# A nanobody against a bacterial cytidine deaminase

The target, a bacterial cytidine deaminase: MKIDEILEKYIEKIKQELSFYNNNSYSPYSKFKVSSVLLILDNKSNLVNFIGGTNIENSSYGLTICAERVAVFNAVSKGLINNYNNKWLSLFLYVPVKEFVPPCGACRQVISEFVKDIPIVVFNKEFEFKIYYLSEIFKEVFGPSFLK

The starting nanobody (VHH): QVQLVESGGGSVQAGGSLRLSCAASGKTFSINAYGWFRQAPGKEREGVAALNVADGDTYYADSVKGRFTVSLDNAKNTVYLQMNSLKPEDTALYYCAAKTGKGYYRPLKALYNYWGQGTQVTVSA

The site combines a helix near the target's N terminus, carrying acidic D4 and E8 and hydrophobic L7, with a strand carrying E128, F129 and I131. The nanobody reaches both through its third binding loop, CDR3. Residues are numbered sequentially along each chain, not by an antibody scheme.

All structures and binding outcomes here are computed, not measured. Each mutant is made from the best design so far, called the template, and compared with it.

## CDR3 across the helix and strand

Is the L111F mutant expected to bind the target worse? Yes, worse. The binder's L111 rests against target F129, and with phenylalanine in its place no reliable complex is predicted. Both side chains are hydrophobic, so the trouble may be the larger, flatter ring. Leucine stays.

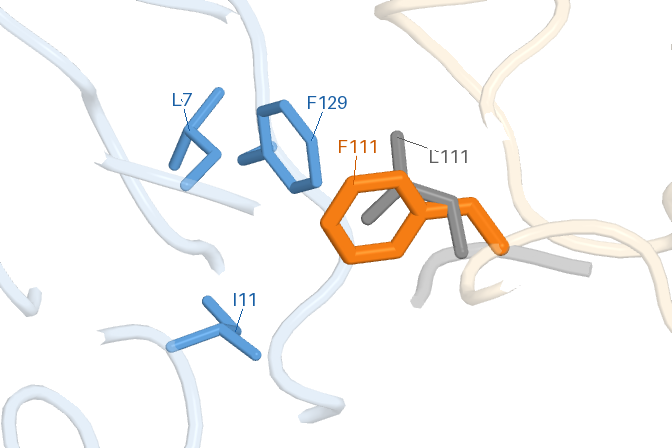
The L111F swap, with the old side chain in gray, the new one in orange and target L7, I11 and F129 in blue. The close-ups each come from a single predicted structure, whose polar contacts are dashed; the description keeps to bonds found in a majority of the models.

Is predicted binding lower or higher after G101A and R106P? Lower. In the template, G101 only grazes target E128, while R106 forms a salt bridge with target D4. The mutant has no dependable placement and is dropped. Proline removes the charge and restricts the backbone, and alanine is less flexible than glycine, so either swap could be responsible.

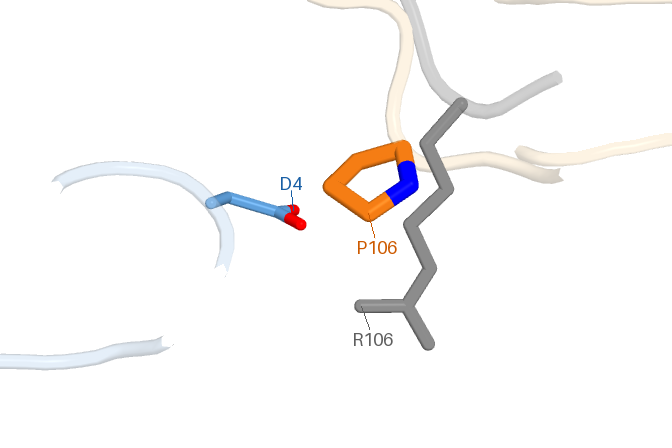
R106P beside target D4, with the mutant laid onto the template's pose.

Is the mutant with Y104G and L108W predicted to be the better binder? No, it is predicted worse. The binder's Y104 spans the site: it hydrogen-bonds to target D4, touches L7, F129 and I131, and pairs backbone to backbone with F129. The binder's L108 lies along target D4, L7 and E8. Glycine removes the spanning ring and tryptophan may crowd the helix, but their effects cannot be separated. No convincing complex emerges, and neither swap is kept.

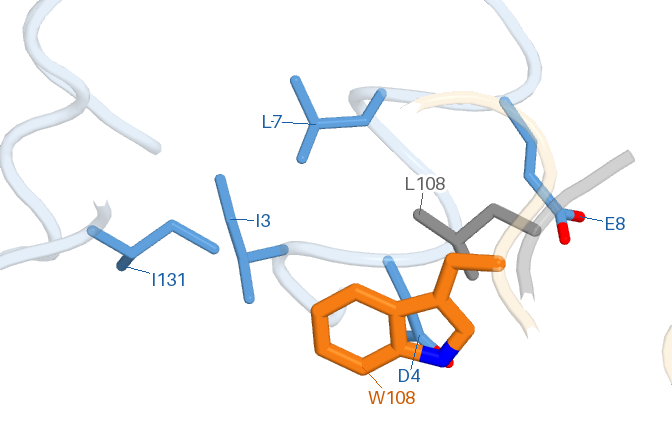
L108W with target I3, D4, L7, E8 and I131.

## CDR3 beside target E128

Are K102R and Y105W expected to make the nanobody bind worse? No, better. The binder's K102 touches target E128 and hydrogen-bonds to it through its own backbone. R102 keeps those contacts and adds a salt bridge with E128, a hydrogen bond to the backbone of target K98 and packing against target F100. Arginine's broad, flat charged group suits this mix of partners.

Binder position 105 has no lasting target contact before or after, so arginine is the likelier cause, though it is not tested alone. Elsewhere, the binder's Y104 gains packing on target D4, while its K109 loses packing on target E8 and its A110 loses a backbone hydrogen bond to E8. Both swaps enter the template.

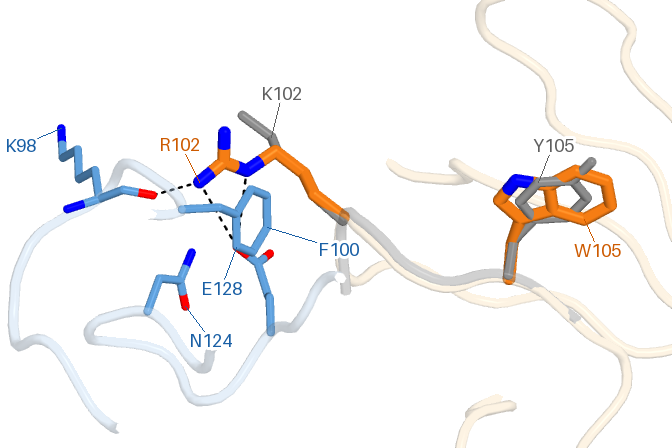
K102R and Y105W with target K98, F100, N124 and E128.

Is modelled binding lower or higher after R102Q and L108M? Much lower, and the mutant cannot be placed with confidence. Glutamine can form hydrogen bonds but lacks the charge for R102's salt bridge with target E128. Methionine replaces the branched leucine on the target helix with a more flexible chain. Either change may contribute, and the template stands.

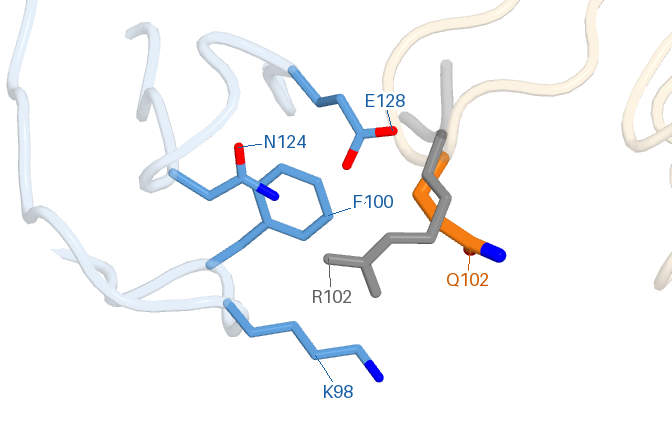
R102Q with target K98, F100, N124 and E128.

Do D55G and R102S give a better predicted binder? No, a far worse one, with no reliable pose. The binder's D55, in CDR2, has no persistent target contact, whereas its R102 engages target K98, F100 and E128. Suspicion therefore falls on the short, neutral serine, although an indirect effect of D55G remains possible. Both swaps are discarded.

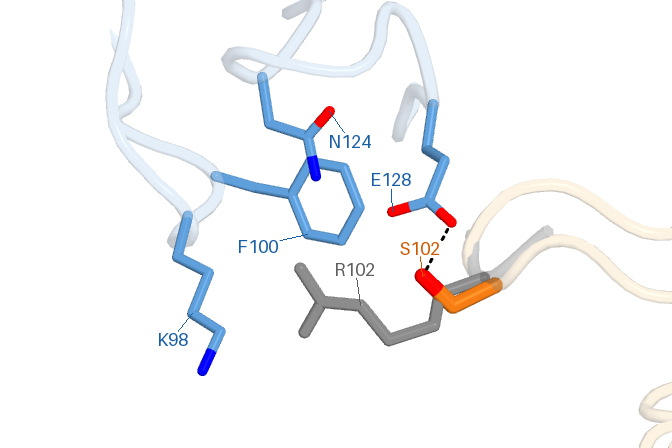
R102S with target K98, F100, N124 and E128.

## Around target F129, and the CDR1 and CDR2 loops

Is the L111D mutant predicted to bind worse? Yes, far worse. The binder's leucine offers target F129 a nonpolar surface, and aspartate would put a charge there that is costly to strip of water. No credible complex is found, so L111 stays. Together with L111F, this suggests that the position needs both hydrophobicity and a suitable shape.

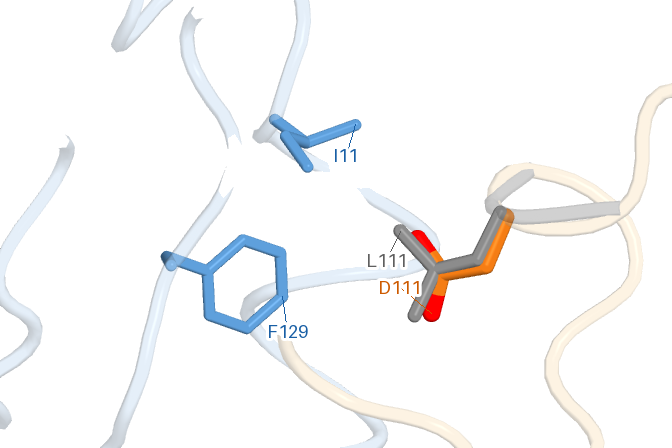
L111D near target I11 and F129, overlaid on the template's pose.

Is computed binding lower or higher after G56D? Neither; it is essentially the same. This CDR2 position makes no sustained contact with the target as glycine or as aspartate, which probably explains why the added charge matters so little. The template keeps G56.

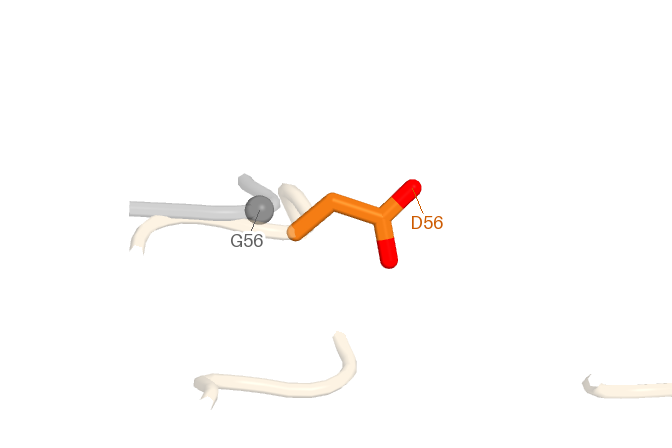
G56D, with no target residue near enough to draw.

Is the G103I mutant predicted to be the better binder? No, it is predicted far worse. The binder's G103, in CDR3, just brushes target F100, F129 and K130, and with isoleucine the placement becomes uncertain. Light contact need not mean spare room: a branched side chain may collide with the strand or prevent a bend that glycine allows. Glycine is retained.

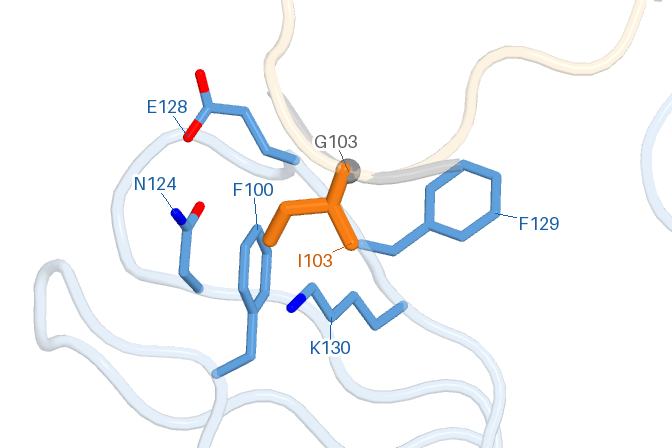
G103I laid onto the template's pose, with target F100, N124, E128, F129 and K130.

Is the mutant with N32Y and N52K expected to bind worse? No, better. Neither binder position, 32 in CDR1 or 52 in CDR2, holds a steady target contact before or after. Over in CDR3, A110 gains a backbone hydrogen bond and packing with target E8. The contacts do not explain how the swaps help, or which one matters. Both are carried into the template.

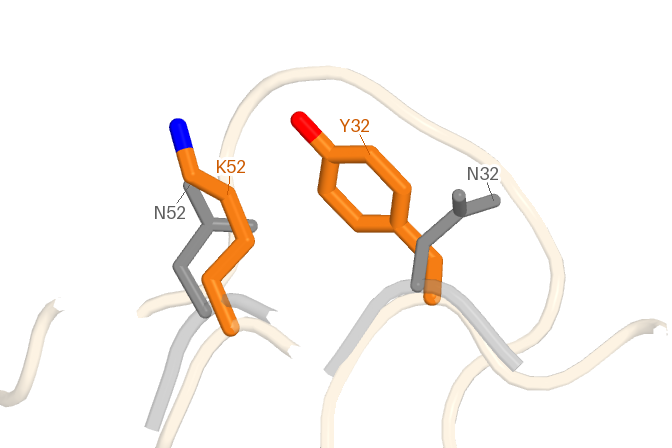
N32Y and N52K, with no target residue close enough to show.

## CDR3 along the target strand

Is predicted binding lower or higher after G101V? Much lower. The binder's G101 makes only glancing contact with target E128, yet the valine mutant has no trustworthy pose and is set aside. The loop may need glycine's small size or backbone freedom here, which would also fit the earlier mutant containing G101A.

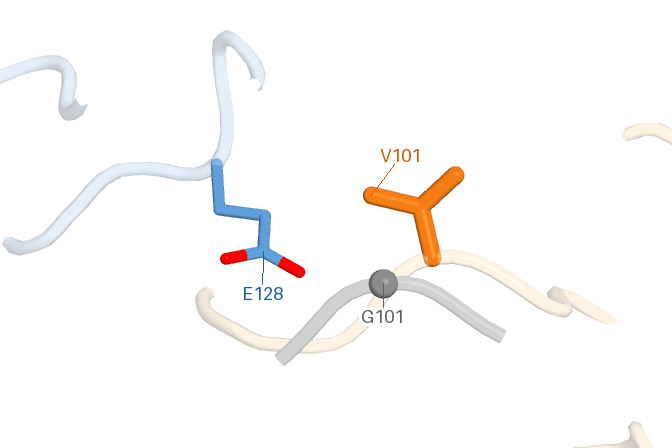
G101V beside target E128.

Are R102H and K109H predicted to make a better binder? No, a far worse one, whose position on the target is unresolved. Histidine is shorter than arginine and mostly neutral, so it is unlikely to reproduce R102's salt bridge with target E128 or its reach to target K98. The binder's K109 hydrogen-bonds through its backbone to target E8, and losing a positive charge near that acid could also hurt. The blame cannot be assigned, and neither swap is kept.

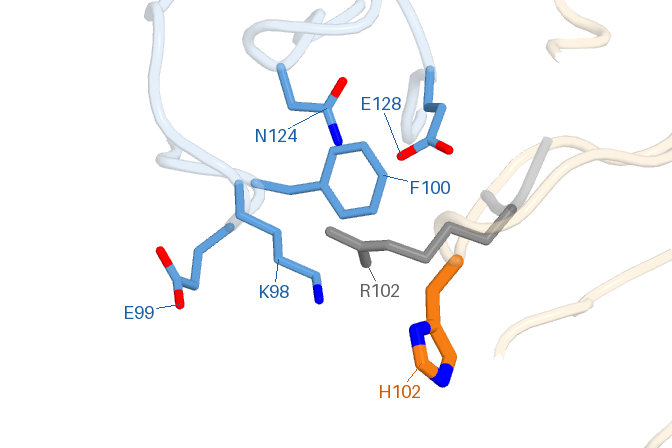
R102H with target K98, E99, F100, N124 and E128.

## CDR3 against the target helix

Is the mutant with Y104W and L108I expected to bind worse? Yes, far worse. The template's Y104 fits among target D4, L7, F129 and I131, with its L108 against D4, L7 and E8, but the mutant yields no dependable complex. Tryptophan is bulkier and lacks tyrosine's hydroxyl, while isoleucine branches closer to the backbone than leucine. Either could spoil a close fit, however conservative it looks. The template is unchanged.

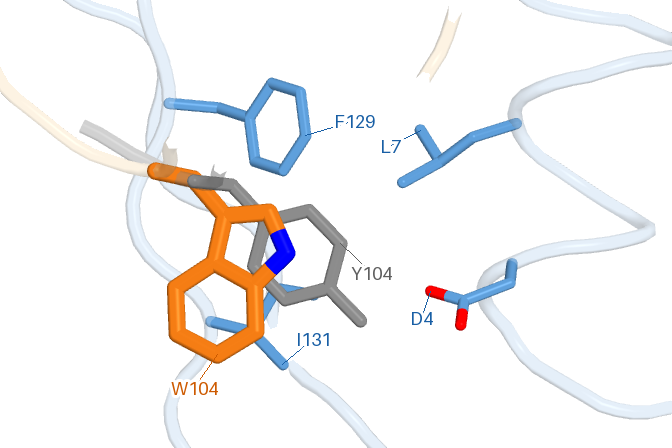
Y104W with target D4, L7, F129 and I131.

Is modelled binding lower or higher after R106D? Much lower, with no convincing pose. The binder's R106 forms a salt bridge with target D4, and aspartate replaces that attraction with a likely repulsion. A need for positive charge would also fit the mutant containing R106P. Arginine stays.

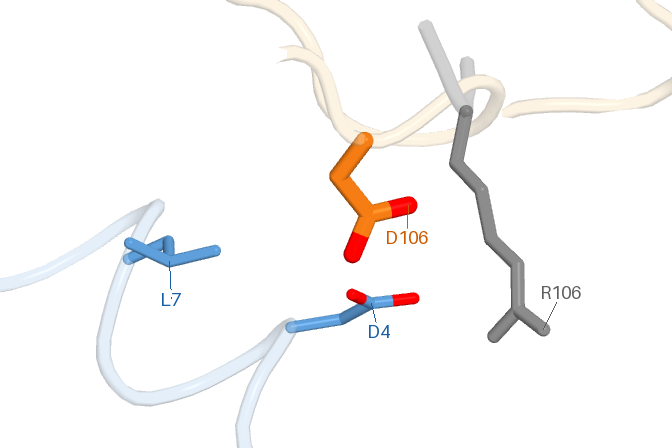
R106D beside target D4, superimposed on the template's pose.

Is the L108N mutant predicted to be the better binder? No, it is predicted far worse. The binder's L108 covers target L7 and touches D4 and E8, whose side chains have nonpolar stems. Asparagine is near leucine in size but polar, so the loss of a reliable complex probably reflects lost hydrophobic packing. The swap is rejected.

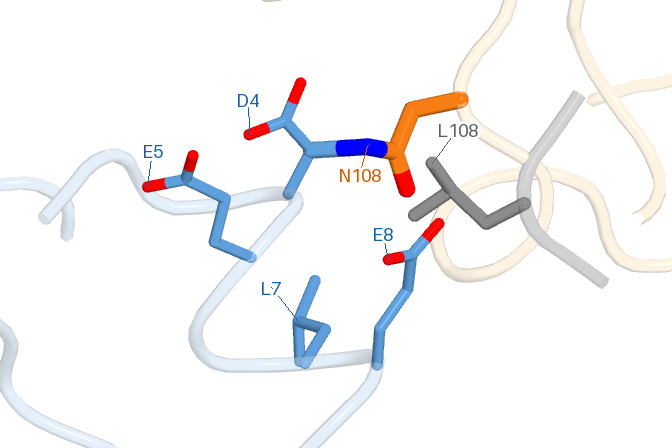
L108N with target D4, E5, L7 and E8.

Is the L108D mutant expected to bind worse? Yes, far worse, and it too lacks a credible placement. Aspartate gives up leucine's nonpolar contact with the helix and would bring a negative charge close to target D4 and E8. Since neutral asparagine also fares badly, repulsion is probably only part of the cause. L108 remains.

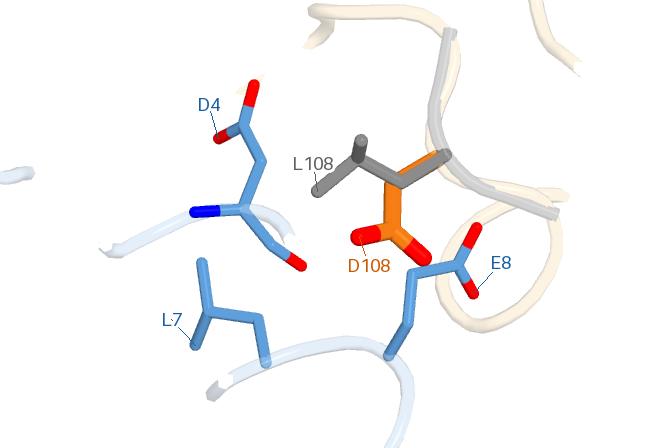
L108D laid onto the template's pose, with target D4, L7 and E8.

Is predicted binding lower or higher after A110F? Higher. The binder's A110 contacts only target E8, through packing and a backbone hydrogen bond. F110 loses that bond but lies against target L7, E8, I11 and F129, apparently covering a hydrophobic patch between helix and strand that alanine cannot reach.

The binder also gives up R102's packing on target E128, Y104's packing on target L7 and K109's backbone hydrogen bond to target E8. The new nonpolar contact seems to outweigh these losses, and the swap joins the template.

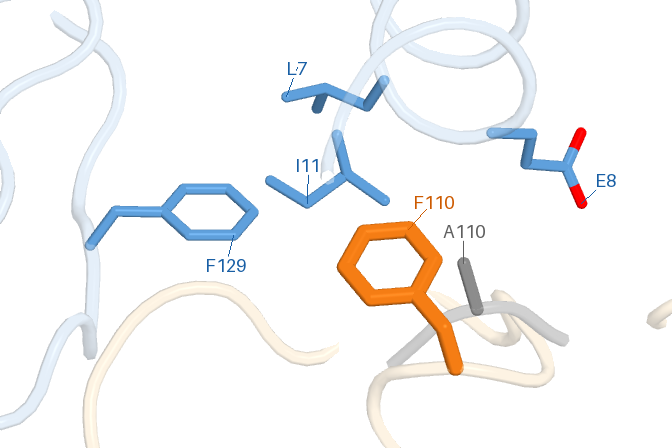
A110F with target L7, E8, I11 and F129.

## The whole interface

The best design carries N32Y, N52K, K102R, Y105W and A110F. It is predicted to bind far better than the starting nanobody, and its interface is modelled with confidence.

Its sequence: QVQLVESGGGSVQAGGSLRLSCAASGKTFSIYAYGWFRQAPGKEREGVAALKVADGDTYYADSVKGRFTVSLDNAKNTVYLQMNSLKPEDTALYYCAAKTGRGYWRPLKFLYNYWGQGTQVTVSA

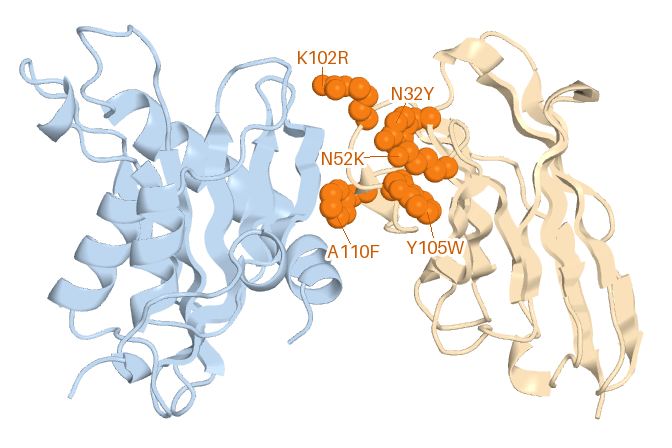
The final complex, with the target in pale blue, the binder in pale orange and the side chains that differ from the start as orange spheres.

What does this target want from a binder? The predictions favor a CDR3 with a hydrophobic core flanked by positive charges. In the core, tyrosine at binder position 104 links target D4 to F129 and I131, and phenylalanine at 110 covers target L7, I11 and F129. Leucines at 108 and 111 meet the target helix and F129 respectively. On the flanks, arginine at 106 pairs with target D4, and arginine at 102 pairs with target E128 while reaching F100 and the backbone of K98, despite that lysine's nearby positive charge.

The predictions also favor keeping glycine at binder positions 101 and 103, where branched side chains do badly. They argue against an acid at 106, 108 or 111, a polar amide at 108 and phenylalanine at 111. Replacing Y104, or putting a neutral residue at 102, also looks unfavorable, though that evidence comes only from paired swaps. The binder's Y32, K52 and W105 belong to mutants with better predicted binding, but they make no steady target contact and their individual value is unknown.